The surface covered by this binder is a stretch of β-strands on a 3-hydroxyacyl-CoA dehydrogenase from Kytococcus, where small nonpolar side chains lie among charged ones. The binder, a 78-residue minibinder, meets it with two helices and nearby loops. All structures and binding outcomes here are computed predictions, not measurements.

Target sequence: MRAQQGAAEIGFFDRQPTSTADLSPALPWAAHLSRSIIEVMEGSRDPQQLTRWVAPDILTRLARRNALSRRFGTATGATGVRTVRACHVRDGIVEVTAVVVIRNQVRALALRLEGLDGRWLLTVLEVG

Starting binder, which is the first parent sequence: SPDDYSPEERRALAGIYRRQFLRPGPEAAADPGVNPDAVREFVRVALSFMTPEQARALRRFLSRFALFRRILRQIDAE

Folding the sequences together gives this model.
Amino acid sequence: MRAQQGAAEIGFFDRQPTSTADLSPALPWAAHLSRSIIEVMEGSRDPQQLTRWVAPDILTRLARRNALSRRFGTATGATGVRTVRACHVRDGIVEVTAVVVIRNQVRALALRLEGLDGRWLLTVLEVG
Amino acid sequence: SPDDYSPEERRALAGIYRRQFLRPGPEAAADPGVNPDAVREFVRVALSFMTPEQARALRRFLSRFALFRRILRQIDAE
Repeated sequence: MRAQQGAAEIGFFDRQPTSTADLSPALPWAAHLSRSIIEVMEGSRDPQQLTRWVAPDILTRLARRNALSRRFGTATGATGVRTVRACHVRDGIVEVTAVVVIRNQVRALALRLEGLDGRWLLTVLEVG
Repeated sequence: SPDDYSPEERRALAGIYRRQFLRPGPEAAADPGVNPDAVREFVRVALSFMTPEQARALRRFLSRFALFRRILRQIDAE
């Protein structure tokens, strides 16, 4: 007899690693995500737009930074991604390094992307 | 190449690379599923943005782990 647990009961907690081969190209995605992150940080993007793509603890950090930026006015000066470099350290895990500009200030980002449930999820964010 | 970046950009990258190696993760890099060529390139790039003092500190830290000792030897042989 083959027993299978009901999909509804295990699906909520079944986070399945996704192979790199089954995901969108990491580098273009990392560039897009980096731009979205710095726009949230400067106050011009709603952090809730990142809910599906960013781990909860990181989203909380970004929401706090966003609230502070919105409270003290809109960003002035250039904001954008200068360069992005990706290192596929293992199947389904990419370490990303980016040079960005936030309100005319050069900053660096480090991102870890993990393939989970068919998408790249940001699991580590460092801002330099 | 570090020469493609302004001094400000190089300092920012050196800082972020240093933090990437100091967070918990060297054990995960030793995971059998790790791509050693990708990790070697990551280490090579990180070191290329560091001052000699920073590079010595990172090399000392990484030398605590067998995988990274092998990686550093490979980089030095290049």

Each mutant is compared with the parent sequence, meaning the best design so far. Mutations are always in the binder.

Q: Does R23->K compromise predicted binding?

A: Yes, it does. In the parent sequence, R23 on helix 1 forms a salt bridge with target E95 and rests against V124, close to the like-charged R112. The mutant cannot be placed confidently on the target. Lysine keeps the charge, so arginine's reach or its broad hydrogen-bonding tip may be what matters.

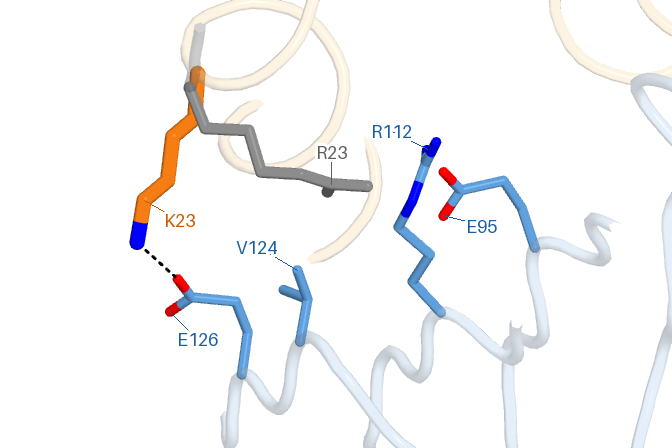
R23->K, with the old side chain in gray, the new one in orange and target E95, R112, V124 and E126 in blue. Dashes in these pictures mark polar contacts in a single prediction; some don't hold up in repeat predictions, and the text doesn't count them.

Q: Should I16->M be avoided?

A: Yes, predicted binding drops. I16, on helix 1, nestles against target A108, L109, A110, E126 and V127. Methionine is also hydrophobic, yet gives no reliable pose. A compact, branched side chain may suit this patch better than a long, flexible one.

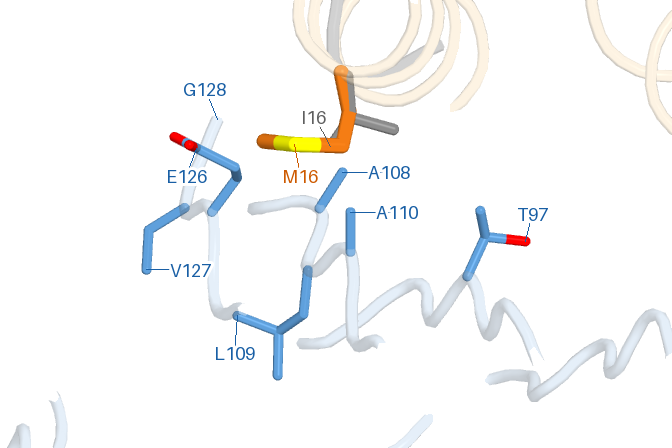
I16->M beside target A108, L109, A110, E126 and V127.

Q: How does predicted affinity change with Y5->L?

A: It falls. Y5, in the loop before helix 1, lies against target T83 and V99. With leucine, the binder's position becomes uncertain. The flat ring probably covers these small side chains in a way leucine cannot.

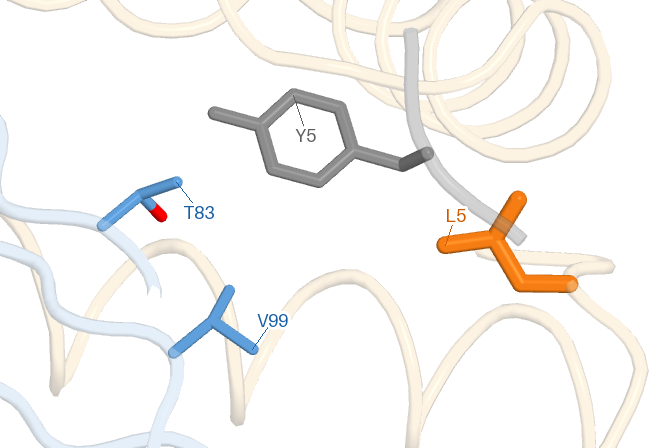
Y5->L, overlaid on the parent pose, with target T83 and V99.

Q: Is Y17->M something I'd regret ordering, binding-wise?

A: Probably; predicted binding gets worse. Y17, on helix 1, both presses against target T97 and hydrogen-bonds to it. Methionine has neither ring nor hydroxyl, and no dependable complex emerges. Either loss could be responsible.

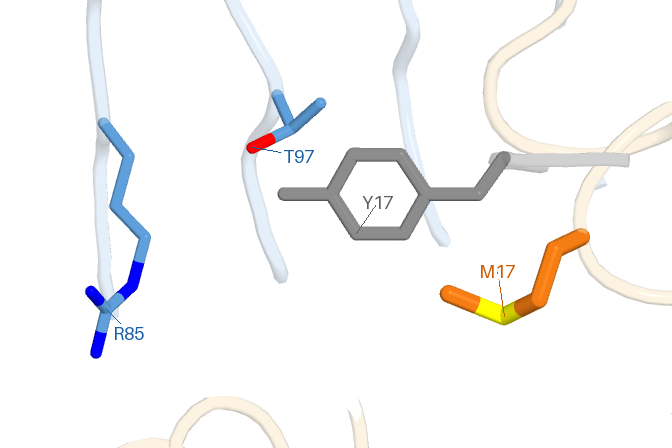
Y17->M near target R85 and T97.

Q: Is R23->S likely to make the binder stickier toward the target?

A: No, it is predicted to be less sticky, and its pose is unsettled. Serine removes the positive charge near target R112, but also gives up the salt bridge to E95 and the length to reach V124. Together with lysine, it suggests a preference for arginine itself.

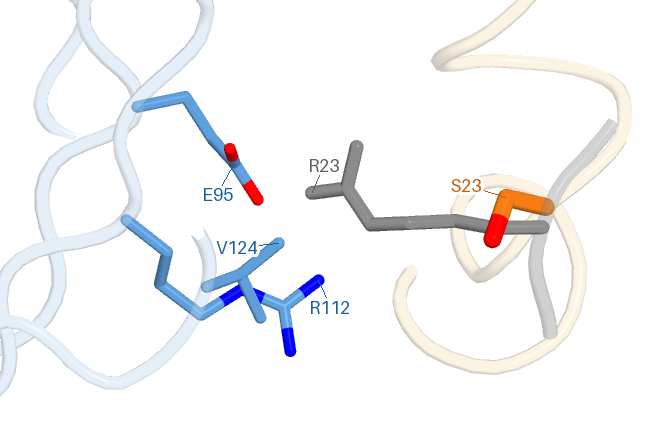
R23->S with target E95, R112 and V124.

Q: Does Y17->D compromise predicted binding?

A: Yes, and the mutant finds no convincing placement. Aspartate can accept hydrogen bonds, but it is short and charged, and unlikely to cover target T97 as tyrosine does. Both replacements at this position lack the ring, which may be their shared problem.

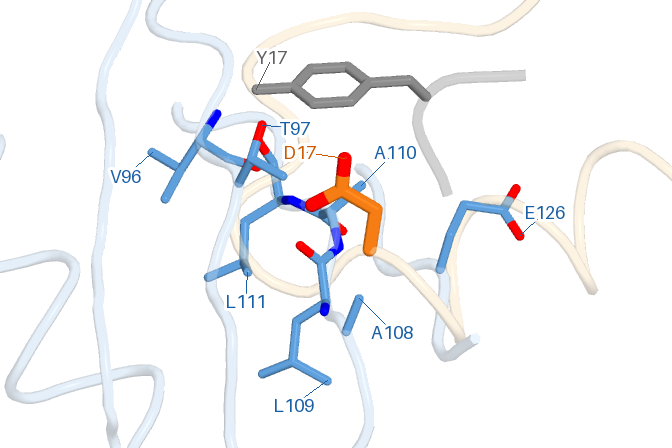
Y17->D, overlaid on the parent pose, with target V96, T97, A108 and A110.

Q: Should A12->T be avoided?

A: Yes, binding is expected to drop. A12, on helix 1, only grazes target R107 and A108, and the threonine mutant has no trustworthy pose. Such light contact explains little. Threonine's branch might crowd the interface, or its lower helix propensity might unsettle the binder.

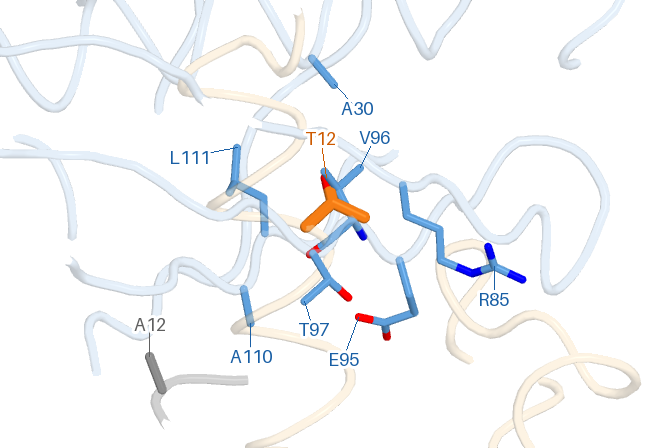
A12->T, overlaid on the parent pose, with target R85, E95, T97 and A110.

Q: What happens to predicted affinity with Y5->R?

A: It falls. Arginine puts a flexible, charged chain where the ring lay on uncharged target T83 and V99, and the docking becomes uncertain. Since nonpolar leucine also loses, the missing ring is a likelier common cause than the charge.

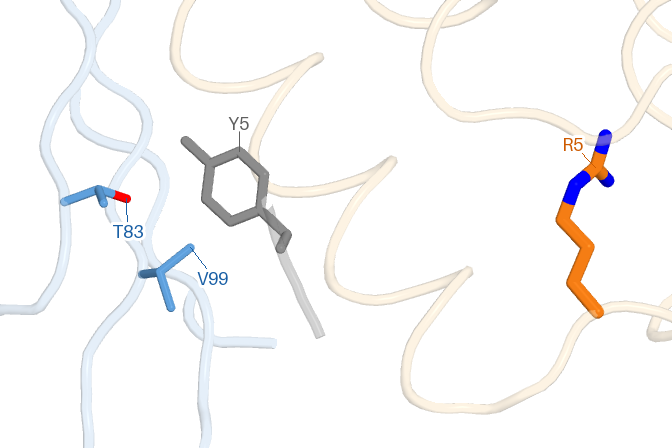
Y5->R, overlaid on the parent pose, with target T83 and V99.

Q: Would I regret ordering E8->Y, binding-wise?

A: Probably; modelled binding gets worse. E8, early in helix 1, leans on target V106. A ring could in principle cover a valine well, but this mutant yields no clear binding mode. Bulk or the lost negative charge may be to blame; the contacts cannot say which.

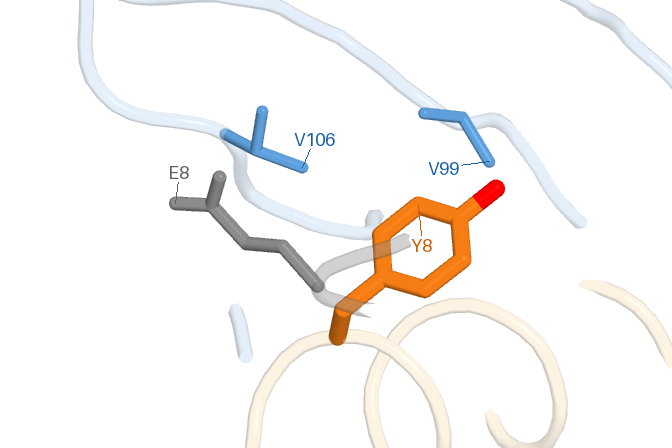
E8->Y, overlaid on the parent pose, with target V99 and V106.

Q: Is I16->F likely to make the binder stickier?

A: No, likely less sticky, with no firm pose predicted. Phenylalanine brings a large ring to the spot where isoleucine meets target A108, L109 and A110. As with methionine, shape seems to count for more than hydrophobicity. Still, when such varied mutations all blur the pose, the parent's own hold may be marginal, so these explanations are tentative.

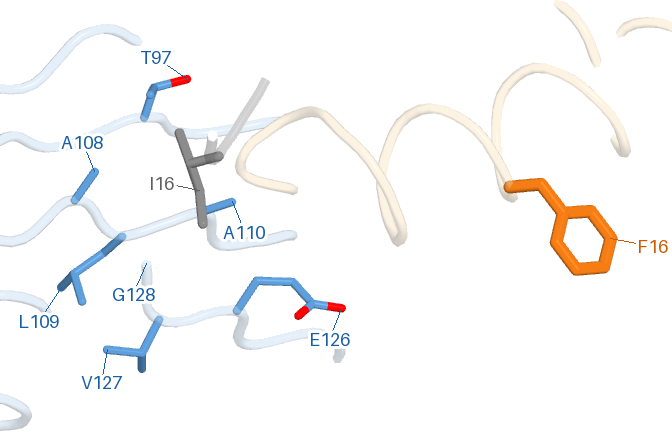
I16->F, overlaid on the parent pose, with target A108, L109, A110, E126 and V127.

Q: Does A28->L compromise predicted binding?

A: It doesn't; it greatly strengthens it. A28, on helix 1, has no lasting contact with the target, whereas leucine reaches target V89, plausibly shielding that nonpolar side chain from water.

The interface also shifts elsewhere. Binder Q20 gains hydrogen bonds to target E95, T97 and the backbone of V96, while the salt bridges from binder E9 to target R82 and from binder E41 to target R85 disappear. The benefit may come from both the new packing and this resettling. This mutant becomes the parent sequence.

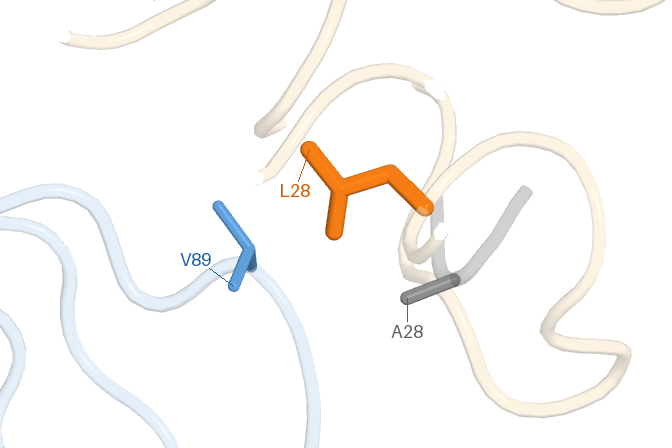
A28->L beside target V89.

Q: Should V39->F be avoided?

A: Yes, predicted binding drops sharply. V39, on helix 2, touches target V89, and phenylalanine does too, so the contacts alone don't explain the loss. With binder L28 also against that valine, there may be too little room for a ring.

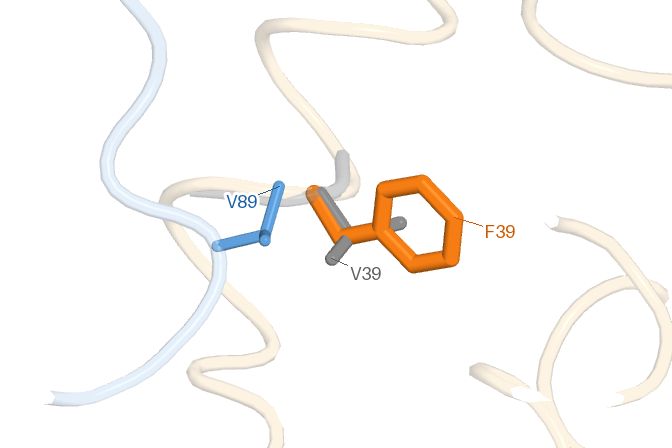
V39->F beside target V89.

Q: How does predicted affinity respond to F42->V?

A: It falls steeply. In the parent sequence, F42 on helix 2 spans target C87, V89 and E95, while valine reaches only C87. Binder Q20 also loses its hydrogen bonds to target T97 and the V96 backbone, along with its packing on A110. Binder Y17 picks up a hydrogen bond to T97, evidently too little to compensate. The large ring probably both fills space and keeps its neighbors seated.

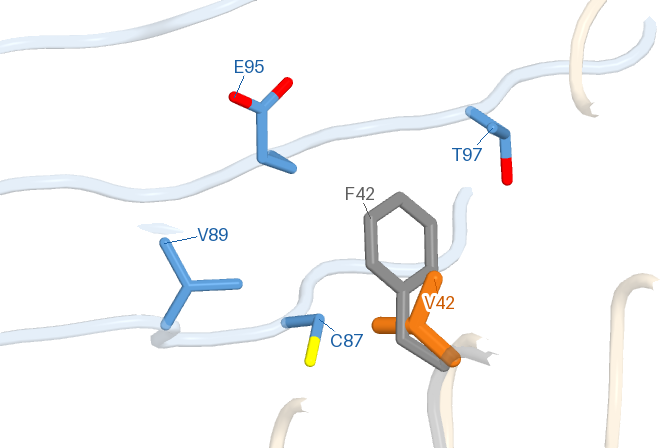
F42->V with target C87, V89, E95 and T97.

Q: Is A38->L something I'd regret ordering, binding-wise?

A: Probably; predicted binding gets much worse. A38, on helix 2, just brushes target C87, H88 and V89. Leucine makes fuller contact with H88, so an added contact is no guarantee of improvement. The helix may pass too close to this strand to accept a larger side chain.

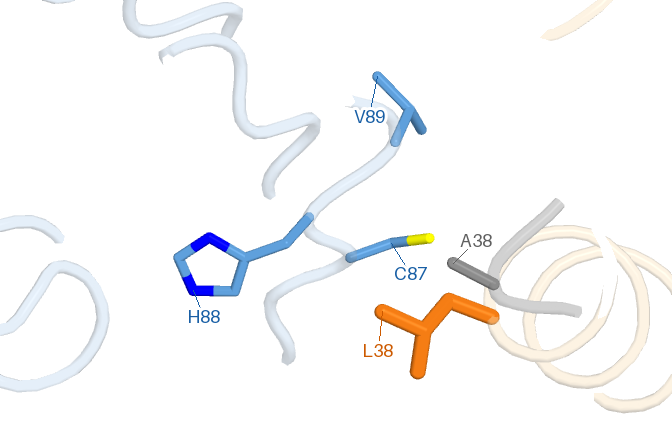
A38->L with target C87, H88 and V89.

Q: Is E8->D likely to make the binder stickier?

A: No, predicted binding is about unchanged. E8 only skims target V106 in the current parent sequence, and the shorter aspartate settles against it. This edge position seems to tolerate either acid, though tyrosine was disfavored in the earlier parent. The mutation is not carried forward.

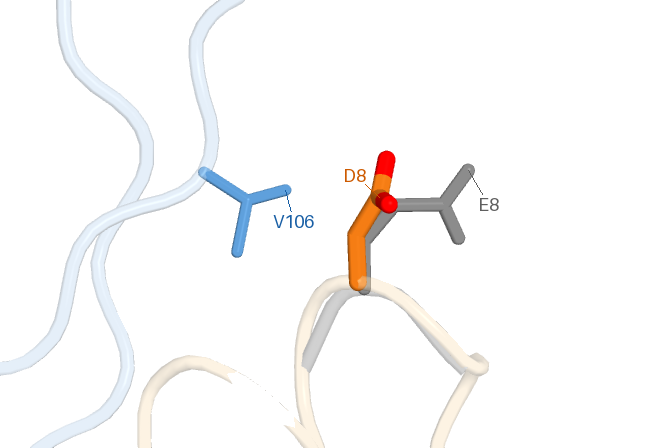
E8->D beside target V106.

Q: Does P24->I compromise predicted binding?

A: It doesn't; it strengthens it considerably. Proline and isoleucine both sit against target E95, so the gain is not explained by a new partner. Isoleucine may cover the glutamate's carbon chain better. It also restores the backbone NH that proline lacks, which could steady helix 1. This mutant becomes the parent sequence, keeping L28.

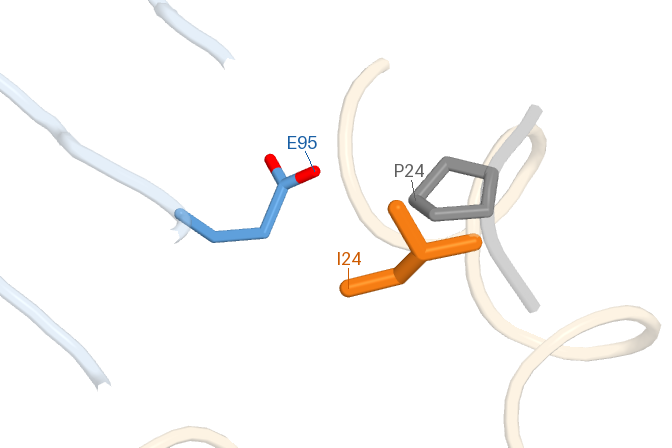
P24->I beside target E95.

Q: Should D31->E be avoided?

A: Not necessarily; it is predicted to be neutral. D31, in the loop between the helices, both packs against target R90 and forms a salt bridge with it. Glutamate loses the packing but keeps the bridge, suggesting that charge matters more than length here. The parent sequence keeps D31.

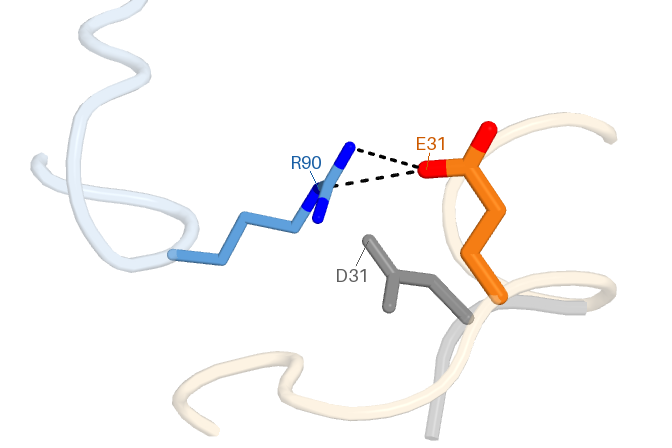
D31->E beside target R90.

The best design overall is therefore P24->I/A28->L, with a confidently modelled interface and far better predicted binding than the start.

Final binder sequence: SPDDYSPEERRALAGIYRRQFLRIGPELAADPGVNPDAVREFVRVALSFMTPEQARALRRFLSRFALFRRILRQIDAE

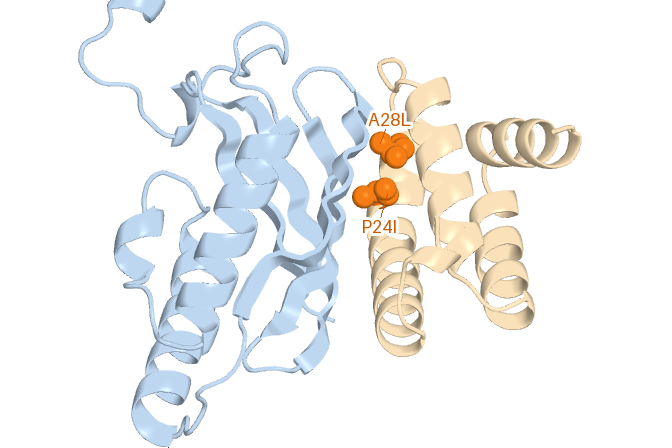
The whole final complex, with the target in pale blue, the binder in pale orange and the side chains that differ from the start as orange spheres.

For this target, the predictions favor closely fitted nonpolar packing around V89 and E95. The binder supplies it with leucine at 28, isoleucine at 24, a large ring at 42 and a modest valine at 39, while position 38 stays small. Along helix 1, they favor isoleucine at 16 over target A108 to A110, alanine at 12, and tyrosines at 5 and 17, facing target T83 and V99, and T97, respectively. Those preferences, like that for arginine at 23, come from the starting design and are less certain.

Polar contacts complete the modelled interface. Binder R23 pairs with target E95 and E126, and an acid at 31 pairs with target R90. Other contacts are never tested by mutation: binder Q20 hydrogen-bonds to target E95, V96 and T97, binder R19 and E27 pair with target E126 and R112 respectively, and binder N35 makes a backbone hydrogen bond with target V89.

The predictions argue against extra bulk at binder positions 8, 12, 38 and 39, against giving up the rings at 5, 17 and 42, and against assuming that similar chemistry is enough at 16 or 23.